The target was a cyanobacterial protein from Oscillatoriophycideae, possibly a single domain of it.

Target sequence: MDDSFLQLKHFQQTLEQFHDRVQSAWREVETTYEDLSPHWQDQKRQKHDEMWLDLQEKTNNYYSRQIPTYNDFLNHKLQVLERYLNGG

Starting minibinder: MEKEYKKLKKIAKKLRKDEKRMRKKLAKLIKSSFSEEEREIPSDPIEIIDGSLDYLRLLLKAIAFLMAPIKAIEEDEEDEDEEEAAAAAAQ

This is the structural model for those sequences.
């Protein structure tokens, strides 16, 4: 029981740290895209901007919808285990 | 352009290593953190791992998307440098 709670907590922490690293890397990539814009001003740039906005939208949807859903599920499981361990 | 390309290449390299490590670590933790019945429910622990790796893969896709035009620009610049060097060698 205690081992199961600690392992589930470790899973949650590992996942959270992973998401933080990916999100930080995403911000670096977005900054790099902004740095490229002044050096790249042709018709190919307009096409890339359209595709880039699509990728940004997909990323924002994942962050705003999927990550909170995963956290809610894991928090619920942790609460159940914590109540069991506390006898309640 | 070369600065941005190297930055993106470095980020992608770190992310690919992190993906391999995290896939292994998260899969191991699922076995110890969830019952066998919970692991077989596709909307719960397996979905969490698959979804989290898809989030990383989306970032890798964005990086590749940016590296392609940078690489094409560098190839054009290198061709110009090679042509200029060839002209200089021909004298």
């Amino acid at each position: 029981m205690d081992d199961s709670f600690l392992q589930l907590k470790h899973f949650q922490q590992t996942l959270e740290q992973f998401h933080d690293r990916v999100q930080s890397a995403w911000r670096e990539v977005e900054t790099t895209y902004e740095d490229l814009s002044p050096h790249w001003q042709d018709q190919k740039r307009q096409k890339h901007d359209e595709m880039w906005l699509d990728l940004q939208e997909k990323t924002n949807n994942y962050y705003s919808r999927q990550i909170p859903t995963y956290n809610d599920f894991l928090n619920h499981k942790l609460q159940v285990l914590e109540r069991y361990l506390n006898g309640g | 352009m070369e600065k941005e390309y190297k930055k993106l290449k470095k980020i992608a390299k770190k992310l690919r290593k992190d993906e391999k490590r995290m896939r292994k670590k998260l899969a191991k933790l699922i076995k110890s953190s969830f019952s066998e019945e919970e692991r077989e429910i596709p909307s719960d622990p397996i979905e969490i791992i698959d979804g989290s790796l898809d989030y990383l893969r989306l970032l890798l896709k964005a990086i590749a998307f940016l590296m392609a035009p940078i690489k094409a620009i560098e190839e054009d610049e290198e061709d110009e440098d090679e042509e200029e060097a060839a002209a200089a060698a021909a004298q």

All structures and outcomes here came from prediction, and none was measured in an experiment.

## Round 1

K7R+D18E was predicted to bind more tightly and became the parent. In the binder's first helix, K7 had only grazed the target, whereas R7 packed on target T32 and formed a salt bridge with D35. E18 kept the contact with target F18 and the salt bridge to R21, and added packing against that arginine. Longer reach may have helped at either position.

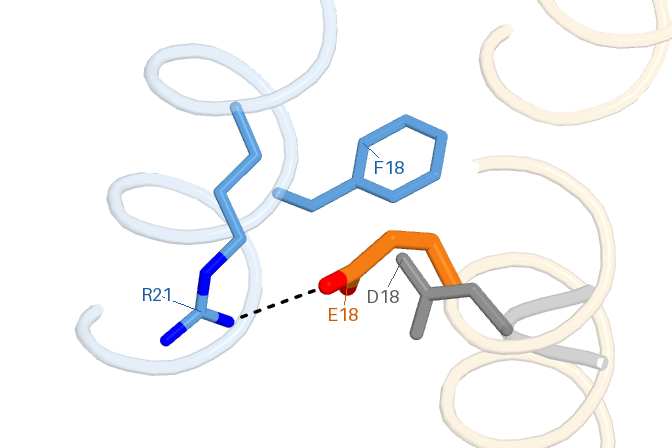
D18E beside target F18 and R21, with the old side chain gray, the new one orange and target residues blue. Throughout, dashed lines are the polar contacts of just the one model drawn; only those that persist from model to model count as bonds in the text.

## Round 2

The calculation disfavored E40A+I48V, so the parent stayed. In the second helix, I48 had lain against target F11, L15, Y70 and L74, while valine reached only Y70 and F73. The smaller side chain probably underfilled this hydrophobic patch. Binder position 40 had no steady contact in either form.

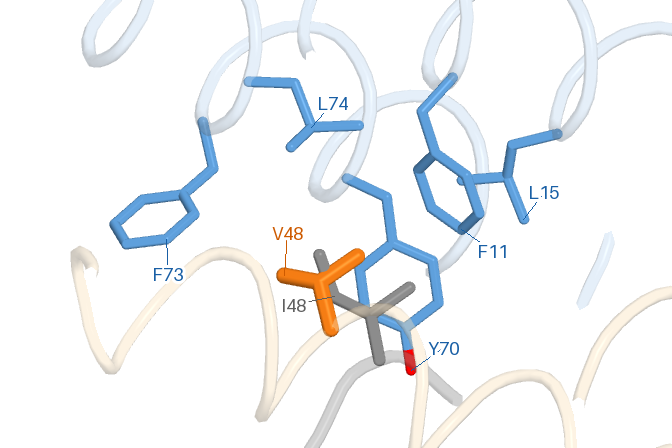
I48V with target F11, L15, Y70, F73 and L74.

## Round 3

S43Y+I48M left predicted binding about level and was not kept. Methionine retained all of isoleucine's partners and added target F73, which the new tyrosine also touched. Elsewhere, binder K14 lost its salt bridge to target E28.

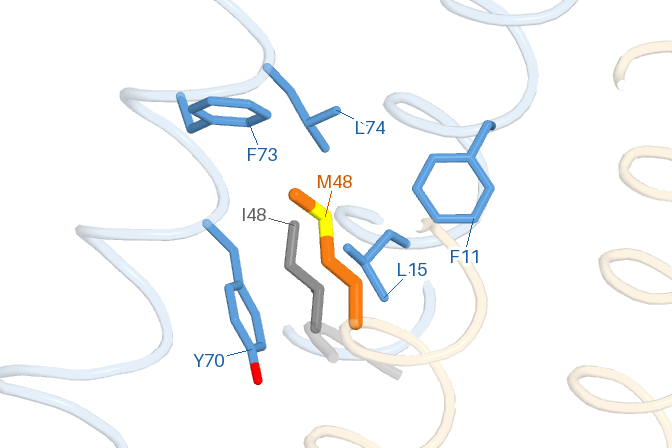
I48M against target F11, L15, Y70, F73 and L74.

## Round 4

R7E+E18D was strongly disfavored and dropped. No reliable binding arrangement emerged. Since the starting design had docked with D18, the likelier cause was the charge reversal at binder position 7, which would put an acid near target D35.

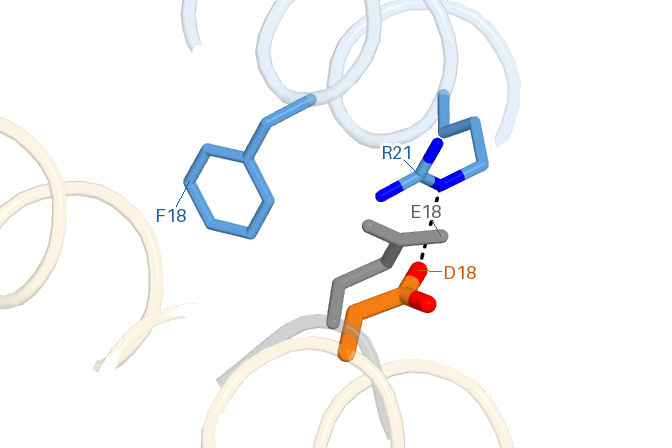
E18D with target F18 and R21.

## Round 5

E40D+L56F was predicted to bind far more weakly and was discarded. The complex could not be modelled with confidence. Binder L56 had rested on target F18, where a rigid ring may have been too bulky, although the two changes were not separated.

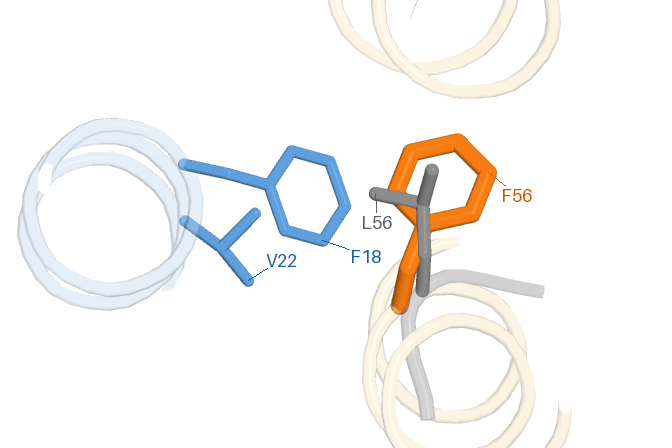
L56F near target F18 and V22.

## Round 6

The calculation favored K14R+K25E, making it the parent. R14 preserved the salt bridge to target E28, and E25 added target T14 to the F11 contact that lysine had made. These small differences did not clearly explain the gain.

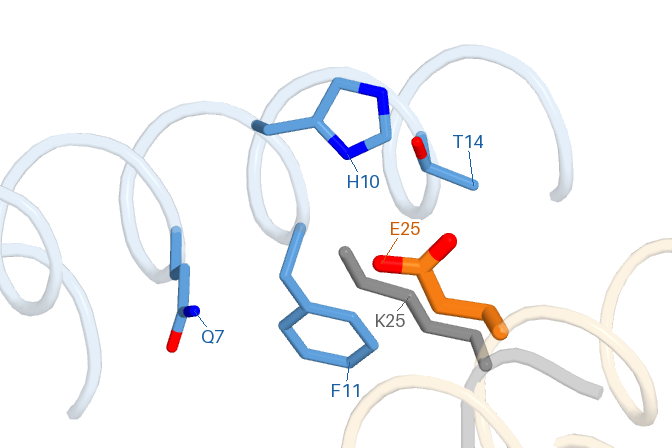
K25E with target Q7, H10, F11 and T14.

## Round 7

P45L+I70T was predicted to bind more tightly and was carried forward. P45, early in the second helix, had touched target F11; leucine covered both F11 and L8, plausibly burying more hydrophobic surface. In the loop after that helix, T70 packed on target K44, where isoleucine had only brushed W40. Binder E38 also gained a hydrogen bond to target S4. Neither change could be credited alone.

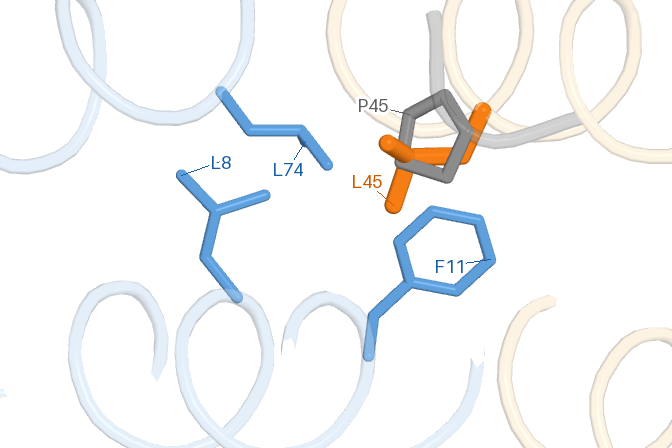
P45L with target L8, F11 and L74.

## Round 8

L56M+L66A was disfavored, and the parent stood. M56 still touched target F18. Near the end of the second helix, L66 had packed on target Y33, W40 and M51, but alanine met Y33 and W52. A lone methyl group may have filled this aromatic site poorly, though methionine could have shared the blame.

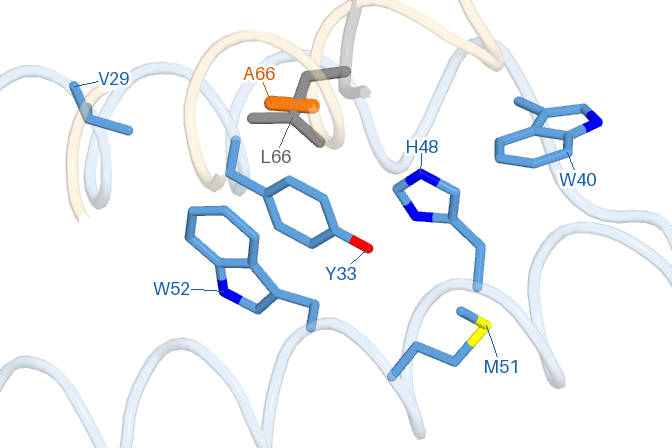
L66A among target V29, Y33, W40, H48, M51 and W52.

## Round 9

Predicted binding was far weaker with Y5F+L66K, which was rejected. The binder shifted, and position 5 lost its contact with target L36. K66 kept target W40 and formed a salt bridge with D42, but left Y33 and M51. A charged side chain probably suited leucine's hydrophobic site badly.

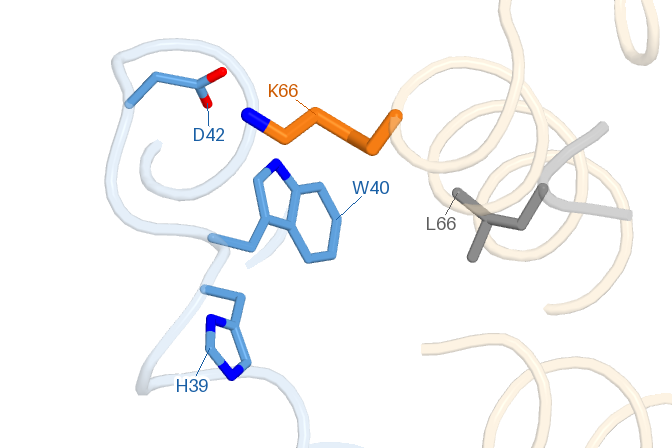
L66K with target H39, W40 and D42, the old binder overlaid on the new pose.

## Round 10

E25K+D44E made little difference to the calculation and was not adopted. K25 touched target F11 instead of T14. E44 stayed on target F73 and added a salt bridge to K77, while binder S52 lost hydrogen bonds to target H19 and Y62. Gains and losses may have cancelled.

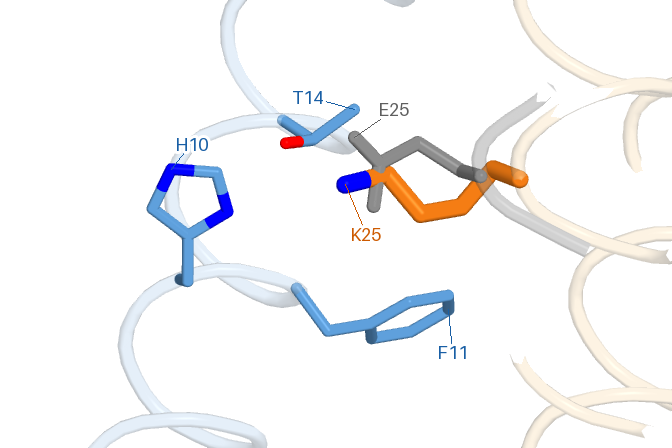
E25K beside target H10, F11 and T14.

## Round 11

With E4Q+R14K, predicted binding held steady, as did the parent. Glutamine kept the packing on target T32, D35 and L36 while removing a like charge near D35, without evident benefit. Lysine bridged to target E28 just as arginine had.

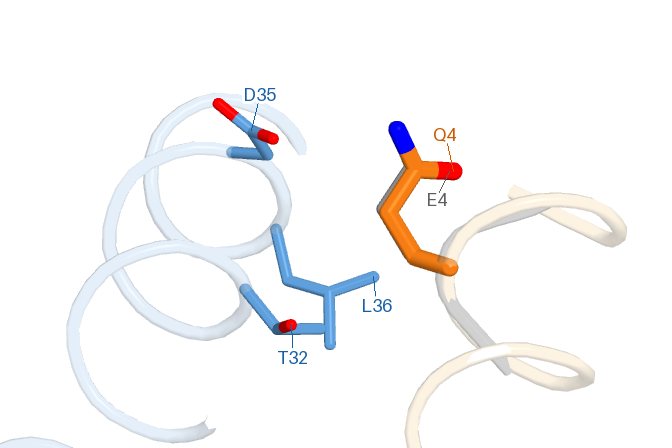
E4Q with target T32, D35 and L36.

## Round 12

K28N+I73W was neither favored nor disfavored and was set aside. Binder position 28 made no lasting contact before or after. In the trailing loop, tryptophan packed on target K44 as isoleucine had, so its bulk found no new partner.

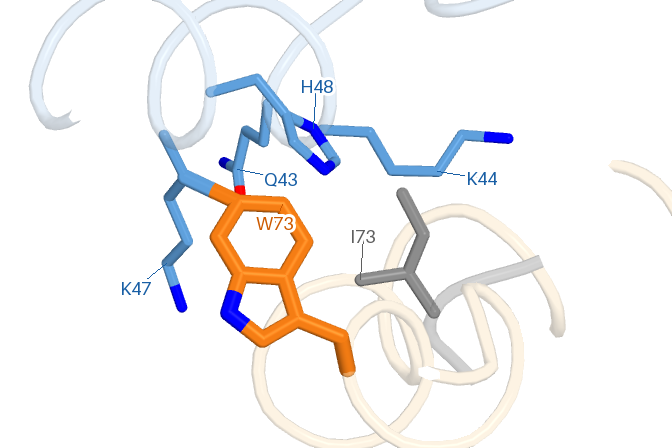
I73W with target Q43, K44, K47 and H48, the old binder overlaid on the new pose.

## Round 13

I11F+E40V was predicted to bind more weakly and was not retained. I11 had fitted against target A25, E28 and V29; phenylalanine lost A25, suggesting a poorer fit for the ring. V40 made no steady contact, but an indirect cost of replacing the binder's glutamate remained possible.

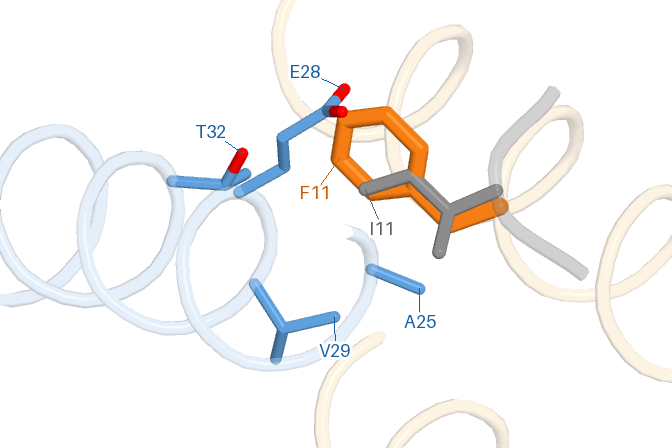
I11F against target A25, E28, V29 and T32.

## Round 14

The calculation was indifferent to M1D+D76W, leaving the parent in place. The binder's first residue gave up packing on target L36 and H39 and merely skimmed L36. Loop position 76 traded a salt bridge with target K44 for packing on M51, which may have compensated.

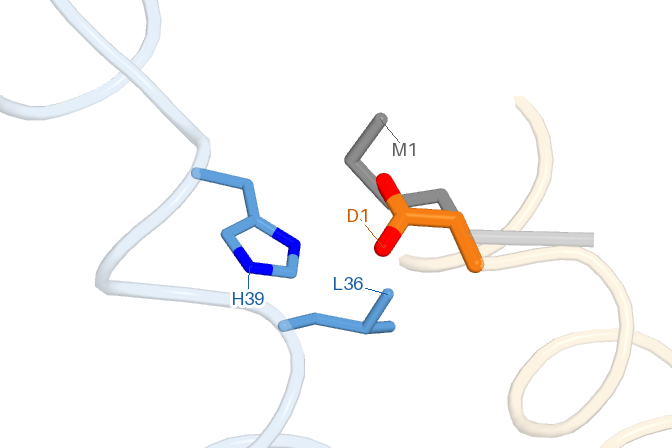
M1D near target L36 and H39.

## Round 15

E18A+E38Q was predicted to bind about as well as the parent and was passed over. Alanine kept target F18 but lost R21, salt bridge included. Between the helices, Q38 retained the hydrogen bond to target S4, removed a like charge near D2 and touched L81.

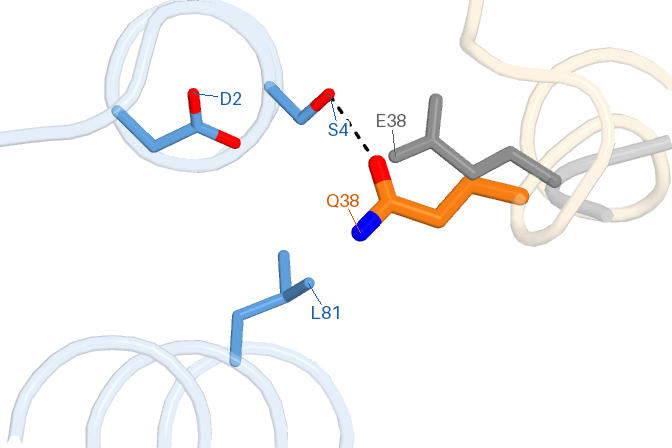
E38Q with target D2, S4 and L81.

## Round 16

D44S+L66V brought no clear change in predicted binding and was not kept. Serine still touched target F73. Valine lost target M51 but held Y33 and W40, suggesting that a somewhat smaller hydrophobic residue could serve here.

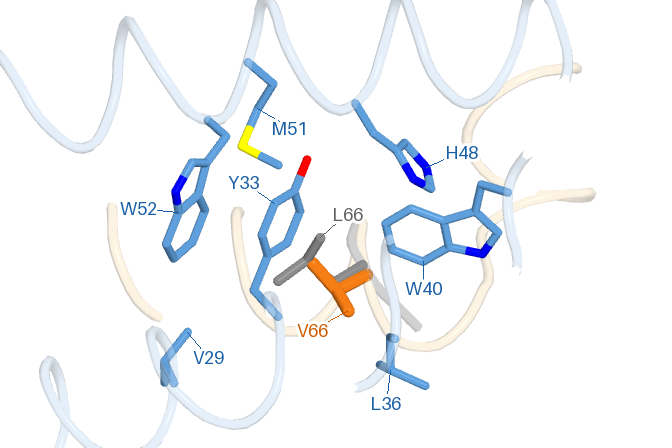
L66V among target V29, Y33, L36, W40, H48, M51 and W52.

## Round 17

Y5L+E18P came out level in the calculation, so the parent remained. L5 made only glancing contact with target L36, where tyrosine had packed. P18 packed on target F18 and R21 without a salt bridge, again suggesting that this charge pair was dispensable.

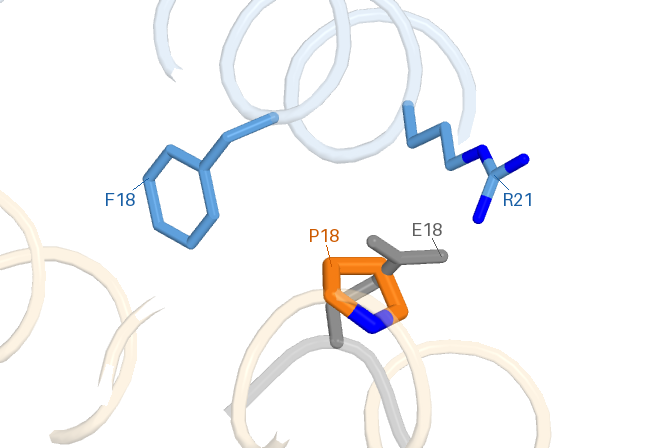
E18P beside target F18 and R21.

## Round 18

Predicted binding was essentially unchanged by R7W+I73E, which was not taken forward. Tryptophan packed on target E28, giving up arginine's hydrogen bond to T32 and salt bridge to D35. E73 lost the contact with target K44. Binder position 7 therefore did not appear to require a positive charge.

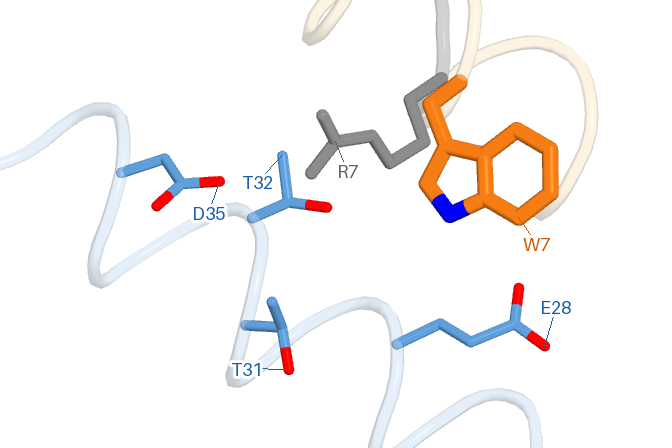
R7W with target E28, T31, T32 and D35.

## The best design and what the predictions favor

The round 7 design, carrying K7R+D18E+K14R+K25E+P45L+I70T, was the best overall. It was strongly favored over the start, and its interface was modelled with confidence.

Final sequence: MEKEYKRLKKIAKRLRKEEKRMRKELAKLIKSSFSEEEREIPSDLIEIIDGSLDYLRLLLKAIAFLMAPTKAIEEDEEDEDEEEAAAAAAQ

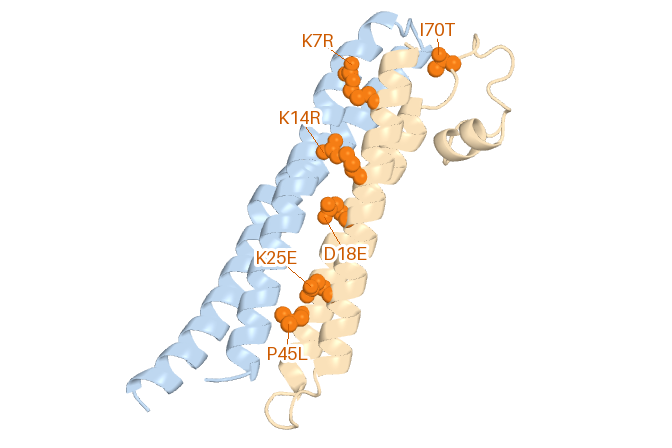
The final complex, with the target pale blue, the binder pale orange and side chains that differ from the start as orange spheres.

The predictions favored two helices presenting well-fitted aliphatic side chains to the target's hydrophobic surface, though paired changes make each preference an inference. Binder position 48 suited isoleucine or methionine against target F11, L15, Y70 and L74, with leucine at 45 covering target L8 and F11. Binder position 66 suited leucine or valine against target Y33 and W40. The best design also kept L56 on target F18 and I11 on target A25 and V29. Binder S52, Y55 and L59, never varied, met target H19, Y62 and W26, respectively.

Polar positions were more forgiving. Arginine or lysine at binder position 14 paired with target E28, while the salt bridges from binder positions 7, 18 and 76 could be exchanged for other contacts or lost at little predicted cost.

The calculations argued against an acid at binder position 7, aromatic rings at 11 or 56, valine at 48, and alanine or lysine at 66. Every design that replaced binder E40 was also disfavored, so despite its lack of steady contacts, that glutamate is safest left alone.